Mutating a minibinder against the flagellar secretion chaperone FliS

A lone tryptophan sits in the helical site on Bacillota FliS considered here, among leucines and other aromatics, with charged residues nearby. Every structure and outcome below is a computed prediction, with no experiment behind it.

Target: MALPNPYQQYRQQQVNTATPDKLLIMLYDGAIRFCSQAKIAIESRNLEQAHVNLTKAQNIIIEFMTTLNMDYEISRNLYSLYDYLYNRLVEANMKKDTAIIDELIGFLTDLRKTWAEAATKLKAENGPLTGGVSLEG

Starting binder, 78 residues: SEEEEEFQRLLTELNSLIAEYASTDPSDKERRREIERKIESVMEQFEEKIAEEPNQTEAGVVYLILVAIFRITKRAFR

Predicted starting complex, target first:
Amino acid sequence: MALPNPYQQYRQQQVNTATPDKLLIMLYDGAIRFCSQAKIAIESRNLEQAHVNLTKAQNIIIEFMTTLNMDYEISRNLYSLYDYLYNRLVEANMKKDTAIIDELIGFLTDLRKTWAEAATKLKAENGPLTGGVSLEG
Amino acid sequence: SEEEEEFQRLLTELNSLIAEYASTDPSDKERRREIERKIESVMEQFEEKIAEEPNQTEAGVVYLILVAIFRITKRAFR
């Protein structure tokens, strides 16, 4: 394997997504809220509002995909997962299918929990090791 | 360090196996179970080593993310 050290690539990926812990989590919360609002809209037969909300959720997933640094192998697995989520969101929007929306809320909730747990573990080290100081040092 | 290199080898293997799982046709259940068993074996090895070296916080964070990707991938591509 002539590729860079995957561990070093992962650390750089965290920095290169450029989303502070709180901003990333807020984007996940936003996507979950838009999916929930779309479900409510579908159940109320307001398909225009469902479309608006699901499009907003789609745009958040696009943001996740475009901010990944694809030079790192772990990003390929994450991109593939986001690509799946995006395509399912498009399908939910076309079919107005609340079962797909429920599935998507579940996946987004699991990812949000993982990122929040990761952030907590990094704070327990008295600040993130990727805060620039120890890597630049 | 020799410990950091071993953690890196396990994480690299785990990442590769997850990619292989995701690229395997869901209808090929036997191949998927085989890859899943390999993933679980690597996860077990990682968890044993990290328990001995609890100060490997960065490796633990990468592991946490990879496990989440695997679990979600399993449900998403079933």

The binder's third helix lays V61, L64, I65, L66, A68, I69, I72 and A76 along FliS, while its first helix meets FliS N77 through N15 and I18. All mutations are in the binder, and each round is built on, and compared with, the best design so far.

We begin with A to L at position 19 and I to A at position 65. This binder is predicted to bind more weakly, and cannot be placed reliably. Binder A19 only grazes FliS N77, whereas I65 rests against FliS W115. Alanine probably leaves that ring poorly covered, though the leucine may contribute.

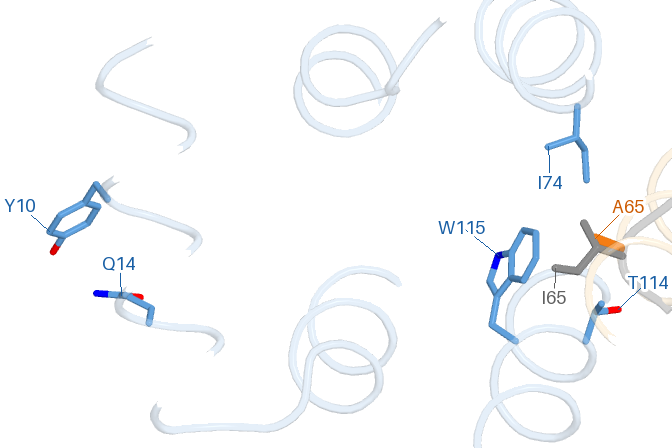
I to A at position 65, old side chain gray and new orange, with FliS residues including I74 and W115 in blue. Throughout, dashed lines are the polar contacts of just the one model drawn; some don't hold up in repeat predictions, and the text doesn't count them.

If I to T at position 72 and R to N at position 78 are introduced, binding is expected to weaken. No dependable pose emerges. Terminal R78 hardly reaches FliS E103, but I72 nestles among FliS L81, F107, D110 and L111, a mostly greasy patch that presumably suits a small, polar threonine less.

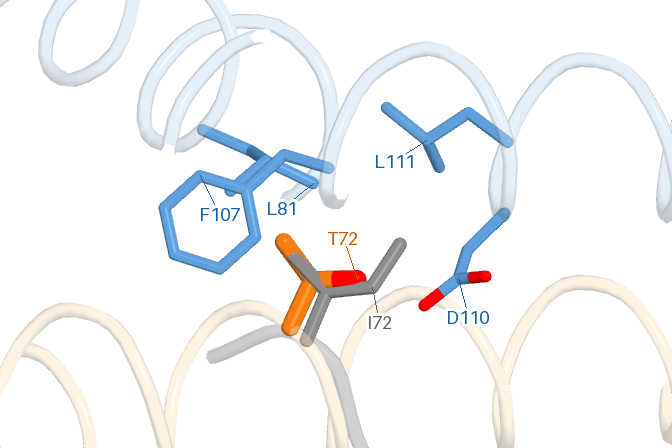
I to T at position 72, with FliS L81, F107, D110 and L111.

Here's what Q to L at position 8 and A to L at position 59 do: they sharply lower predicted affinity. Neither original residue, in the first and third helices respectively, touches FliS steadily, and the variant's placement is uncertain, so contacts don't explain this.

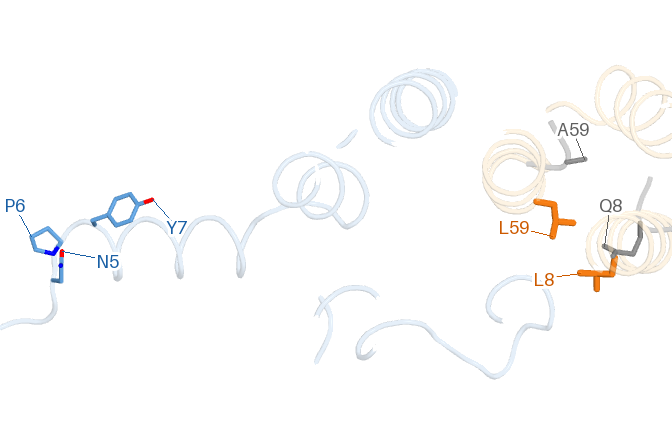
Q to L at position 8 and A to L at position 59, with FliS N5, P6 and Y7.

The predicted outcome of V to F at position 62 and L to M at position 66 is an improvement, and both carry forward. Where valine just brushes FliS I74, phenylalanine lies against FliS Y72 and I74, while methionine keeps leucine's contact with I74. The added nonpolar coverage may help, but the mutations aren't separated here.

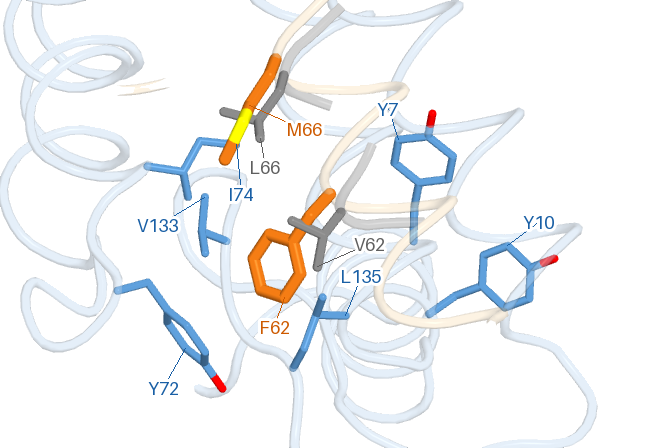
V to F at position 62 and L to M at position 66, with FliS Y72 and I74.

E to R at position 58 with I to Y at position 69 is predicted to strongly disfavor complex formation. Binder E58 has no steady partner at this stage, while I69 fits among FliS I74, N77 and L78. Tyrosine may be too bulky there, though no trustworthy pose shows it.

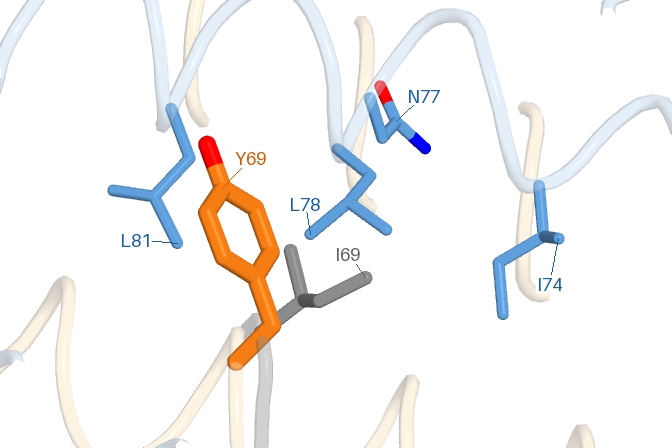
I to Y at position 69, overlaid on the earlier pose, with FliS I74, N77, L78 and L81.

The modelled effect of E to R at position 58 and G to E at position 60 is favorable, and both are kept. Position 58 still holds nothing steadily, but E60 adds packing and a salt bridge to FliS K121. That pairing, and replacing a helix-loosening glycine, are plausible reasons. Tolerance of R58 also points to tyrosine as the previous round's problem.

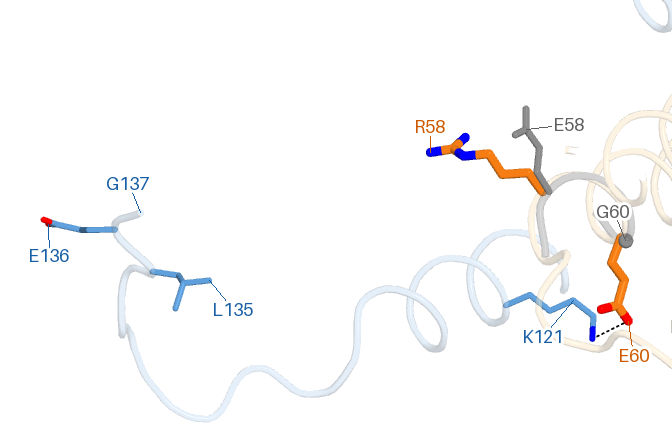
E to R at position 58 and G to E at position 60, with FliS K121.

Next come Q to R at position 8 and L to F at position 11. This binder is predicted to bind far more weakly. A faint contact with FliS E73 passes from position 8 to 11. Binder N15 loses its hydrogen bond to the E73 backbone and A19 gains a backbone one to FliS N77, suggesting an unhelpful shift of the first helix.

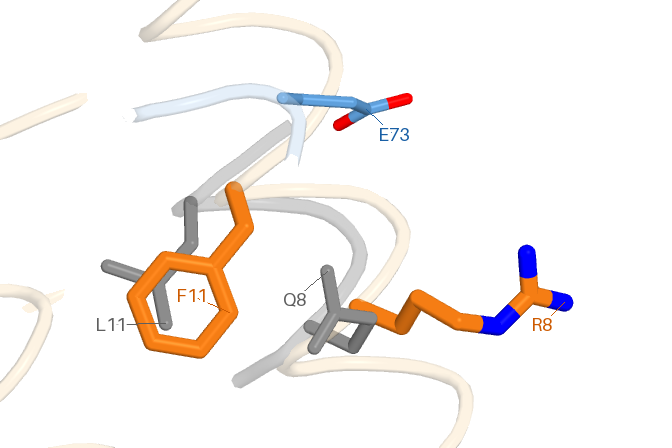
L to F at position 11 and Q to R at position 8, with FliS E73.

With T to Y at position 12 and I to D at position 69, binding is expected to weaken greatly, and the model finds no convincing arrangement. Binder T12 hydrogen-bonds to FliS E73, and I69 covers FliS L78 and L81. Burying a carboxylate against leucines is probably costly, and losing threonine's bond could add to that.

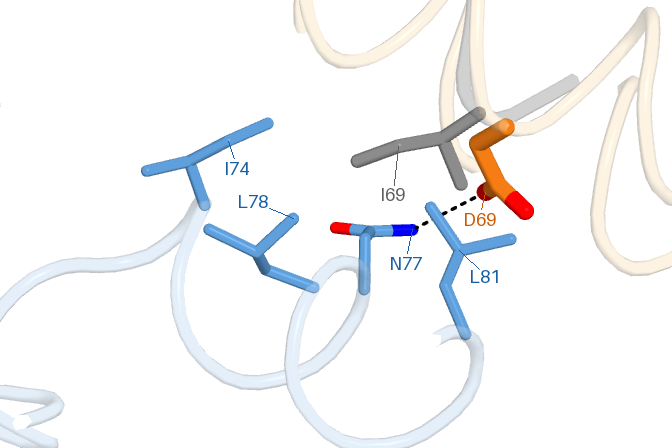
I to D at position 69, with FliS I74, N77, L78 and L81.

What do R to W at position 75 and A to W at position 76 do? They cut predicted affinity steeply, leaving the pose unresolved. Both original residues touch FliS F107, and A76 also meets FliS Y84 through packing and a backbone hydrogen bond. Two indole rings may crowd this close approach.

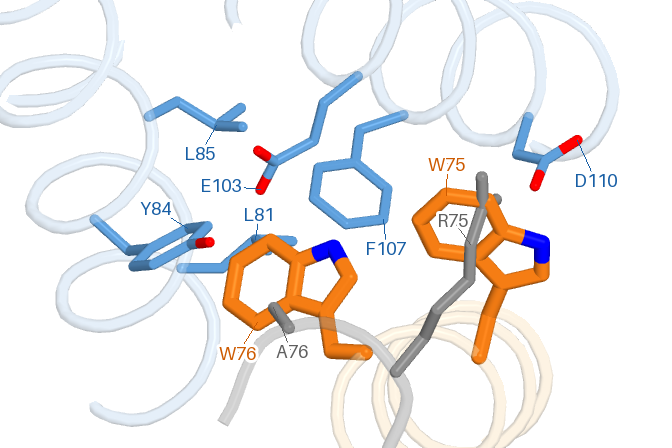
A to W at position 76 and R to W at position 75, with FliS Y84 and F107.

For L to T at position 11 and A to K at position 76, the computed outcome is little change, so neither is kept. Binder T11 skims FliS E73 and I74. K76 still touches FliS Y84, but the backbone bond goes, as does binder F77's contact there. New contacts from N15 to FliS I74 and from F62 to FliS L135 may compensate.

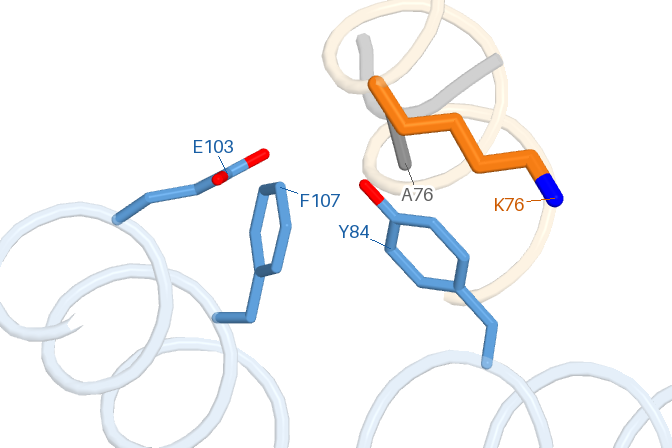
A to K at position 76, with FliS Y84, E103 and F107.

F to I at position 62 with T to W at position 73 is predicted to strongly favor complex formation, and both carry forward. Threonine has no steady partner, whereas tryptophan spreads across FliS S80, L81 and Y84. Binder I62 retains only a light touch on FliS I74, A76's bond and F77's contact with Y84 disappear, and A19 gains a backbone bond to FliS N77. The newly covered surface is the likeliest explanation, although neither mutation is tested alone.

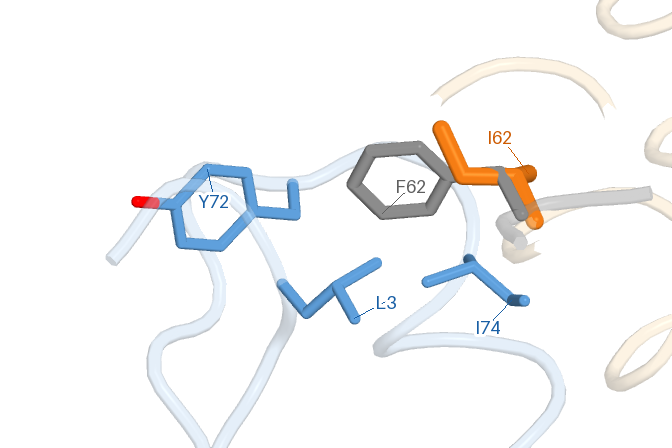
F to I at position 62, with FliS L3, Y72 and I74.

The predicted effect of I to F at position 62 and I to V at position 65 is severely detrimental, with no reliable pose. Position 62 only grazes FliS I74 and has accommodated phenylalanine before. Suspicion therefore falls on shortening I65, which spans FliS I74 and W115.

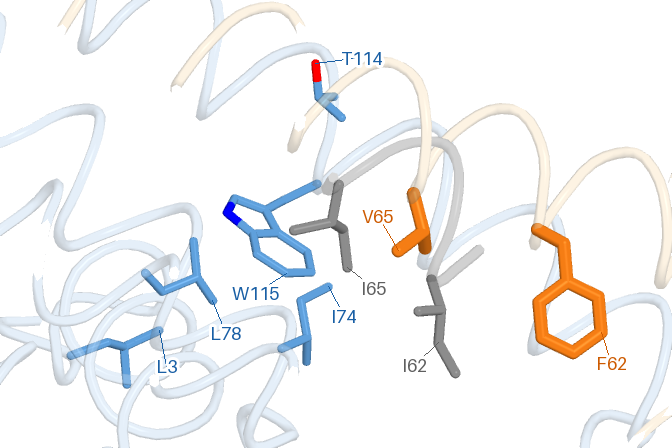
I to V at position 65 and I to F at position 62, with FliS I74 and W115.

This round evaluates E to R at position 60 and I to R at position 69. Predicted binding is much weaker, and the pose changes. The salt bridge to FliS K121 vanishes, and position 69 leaves FliS N77, L78 and L81 for T114. Both arginines look mismatched, one near a lysine and one displacing nonpolar packing.

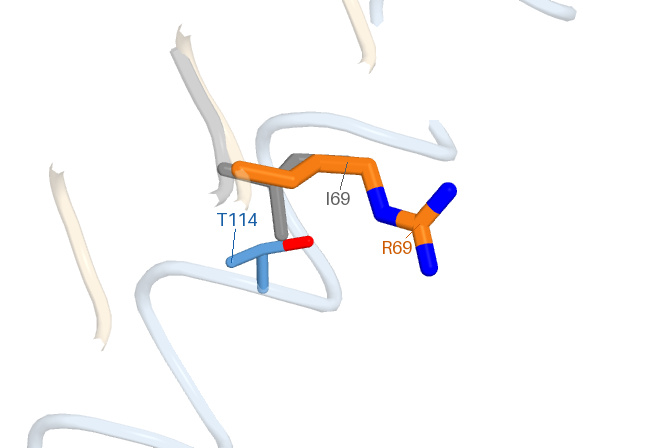
I to R at position 69, with FliS T114 and the old binder overlaid on the new pose.

If T to S at position 12 and A to I at position 19 go in, binding is expected to stay about the same, and neither is retained. Serine keeps the hydrogen bond to FliS E73 without threonine's packing. Isoleucine keeps the backbone bond to FliS N77 and adds packing against R76 and N77 of FliS. These differences may cancel or simply matter little.

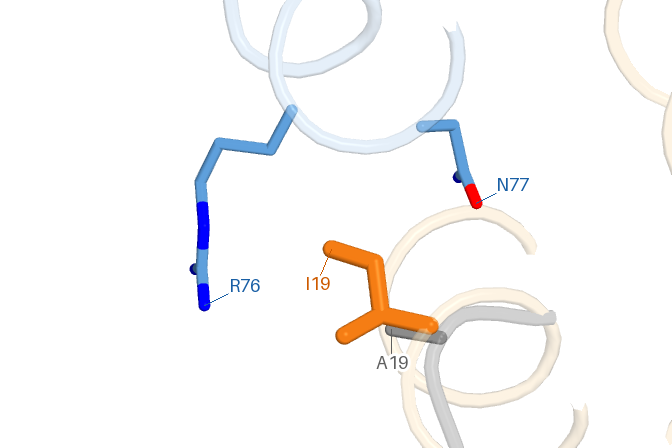
A to I at position 19, with FliS R76 and N77.

Here's what A to I at position 19 does alongside L to F at position 64: predicted affinity drops steeply, and the binder's placement becomes unclear. Since I19 was just tolerated beside FliS N77, phenylalanine is the stronger suspect. Its rigid ring may not fit where leucine lies along FliS E117 and K121.

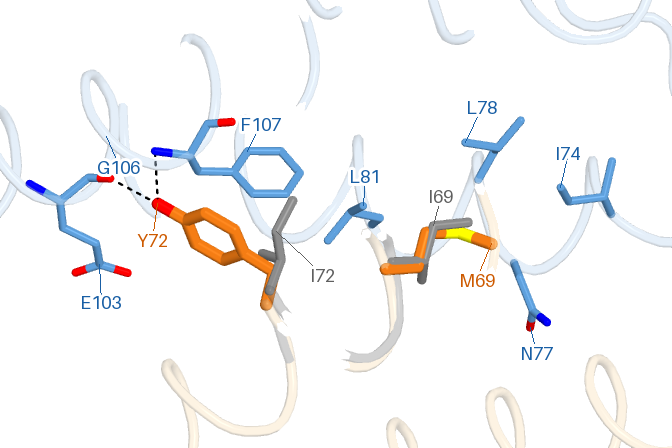
I to Y at position 72 and I to M at position 69, with FliS L78, L81 and F107.

The modelled outcome of I to M at position 69 and I to Y at position 72, a round run just before that pair and on the same design, is a large loss. Methionine keeps isoleucine's contacts with FliS N77, L78 and L81 and adds I74. Tyrosine retains FliS F107 but loses L81 and L111. Binder I18 and A19 also release FliS N77, and W73 releases FliS S80, as though the helices were wedged apart.

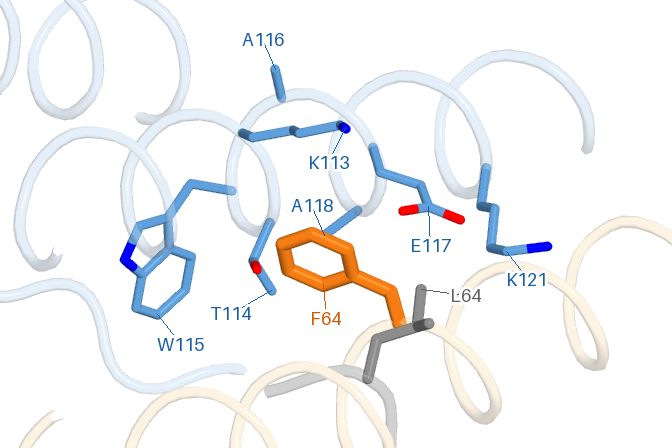
L to F at position 64, overlaid on the earlier pose, with FliS E117, A118 and K121.

A to R at position 68 is predicted to strongly disfavor the complex. Arginine keeps alanine's contact with FliS T114 and adds a salt bridge to FliS E117. Despite some other new contacts, binder T12 loses its bond to FliS E73, while N15's backbone bond and I18's packing at FliS N77 go too. The long side chain apparently disturbs how the binder sits.

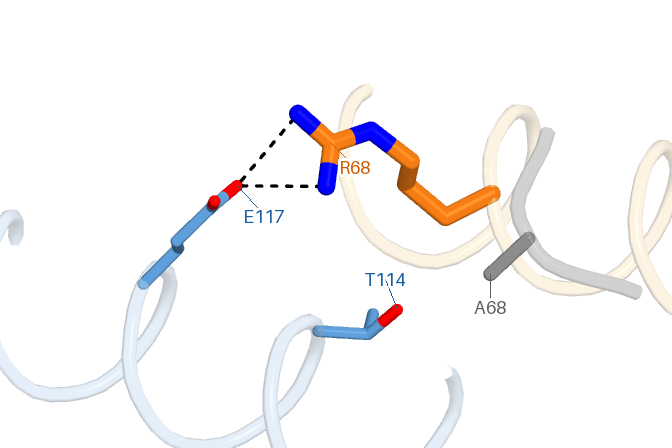
A to R at position 68, with FliS T114 and E117.

The computed effect of M to L at position 66 is favorable, and it is kept. Both residues lie against FliS I74, so contacts don't explain the gain, though leucine has less flexibility to lose. This suggests methionine was a passenger when it arrived with F62.

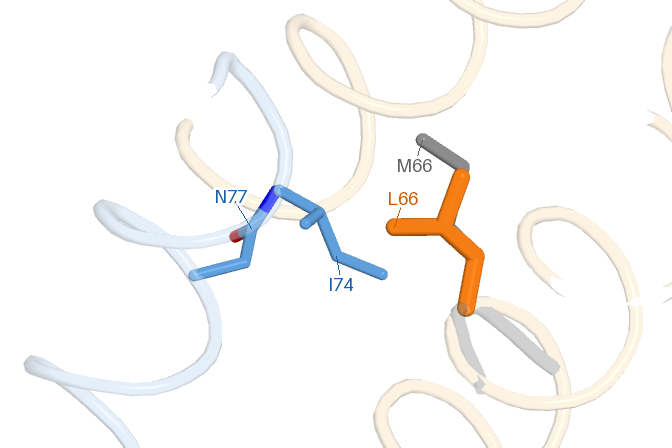
M to L at position 66, with FliS I74 and N77.

Next are T to S at position 12 and F to K at position 77. This binder is predicted to bind about as strongly as the best design so far, which stays. Serine again keeps only the hydrogen bond to FliS E73. Unlike the unengaged phenylalanine, K77 touches FliS E103 and makes backbone bonds to it and FliS Y84, which binder R78 now also reaches. These extra contacts bring no evident net benefit.

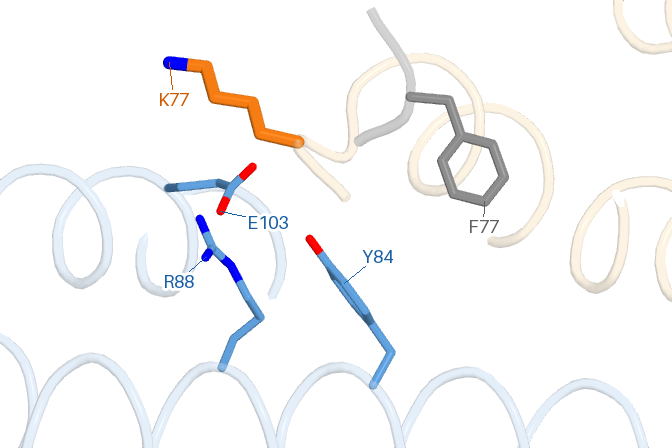
F to K at position 77, with FliS Y84, R88 and E103 and the old binder overlaid on the new pose.

The overall best differs from the start by R58, E60, I62 and W73. Its interface is modelled with confidence, and its predicted binding is far better.

Best design: SEEEEEFQRLLTELNSLIAEYASTDPSDKERRREIERKIESVMEQFEEKIAEEPNQTRAEVIYLILVAIFRIWKRAFR

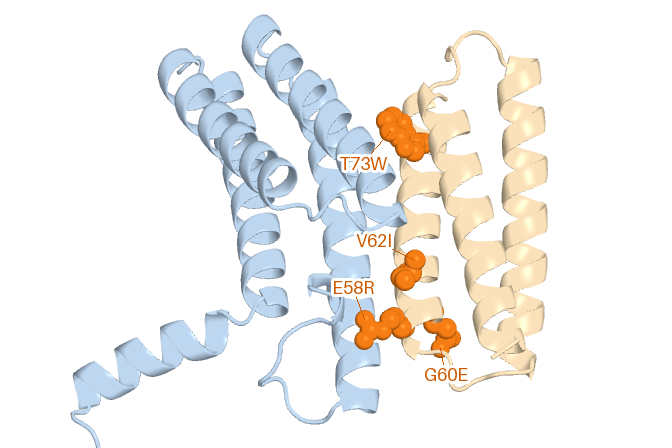
The whole complex, with FliS pale blue, the binder pale orange and side chains that differ from the start as orange spheres.

The predictions favor a closely fitted nonpolar face on the binder's third helix: I65 against FliS I74 and W115, L66 against I74, I69 against L78 and L81, and I72 against L81, F107 and L111. A large aromatic at binder position 73 appears to extend that face over FliS S80, L81 and Y84. On the first helix, they favor polar partners for FliS E73 and N77, notably N15 and a small hydroxyl residue at 12. Glutamate at 60 looks reasonable near FliS K121, although its salt bridge is absent from the best design's model.

They also favor keeping alanine at 68 and, less certainly, leucine at 64. Judging from paired mutations, avoid shrinking 65, putting charge or a ring at 69, using threonine or tyrosine at 72, or placing tryptophans at both 75 and 76.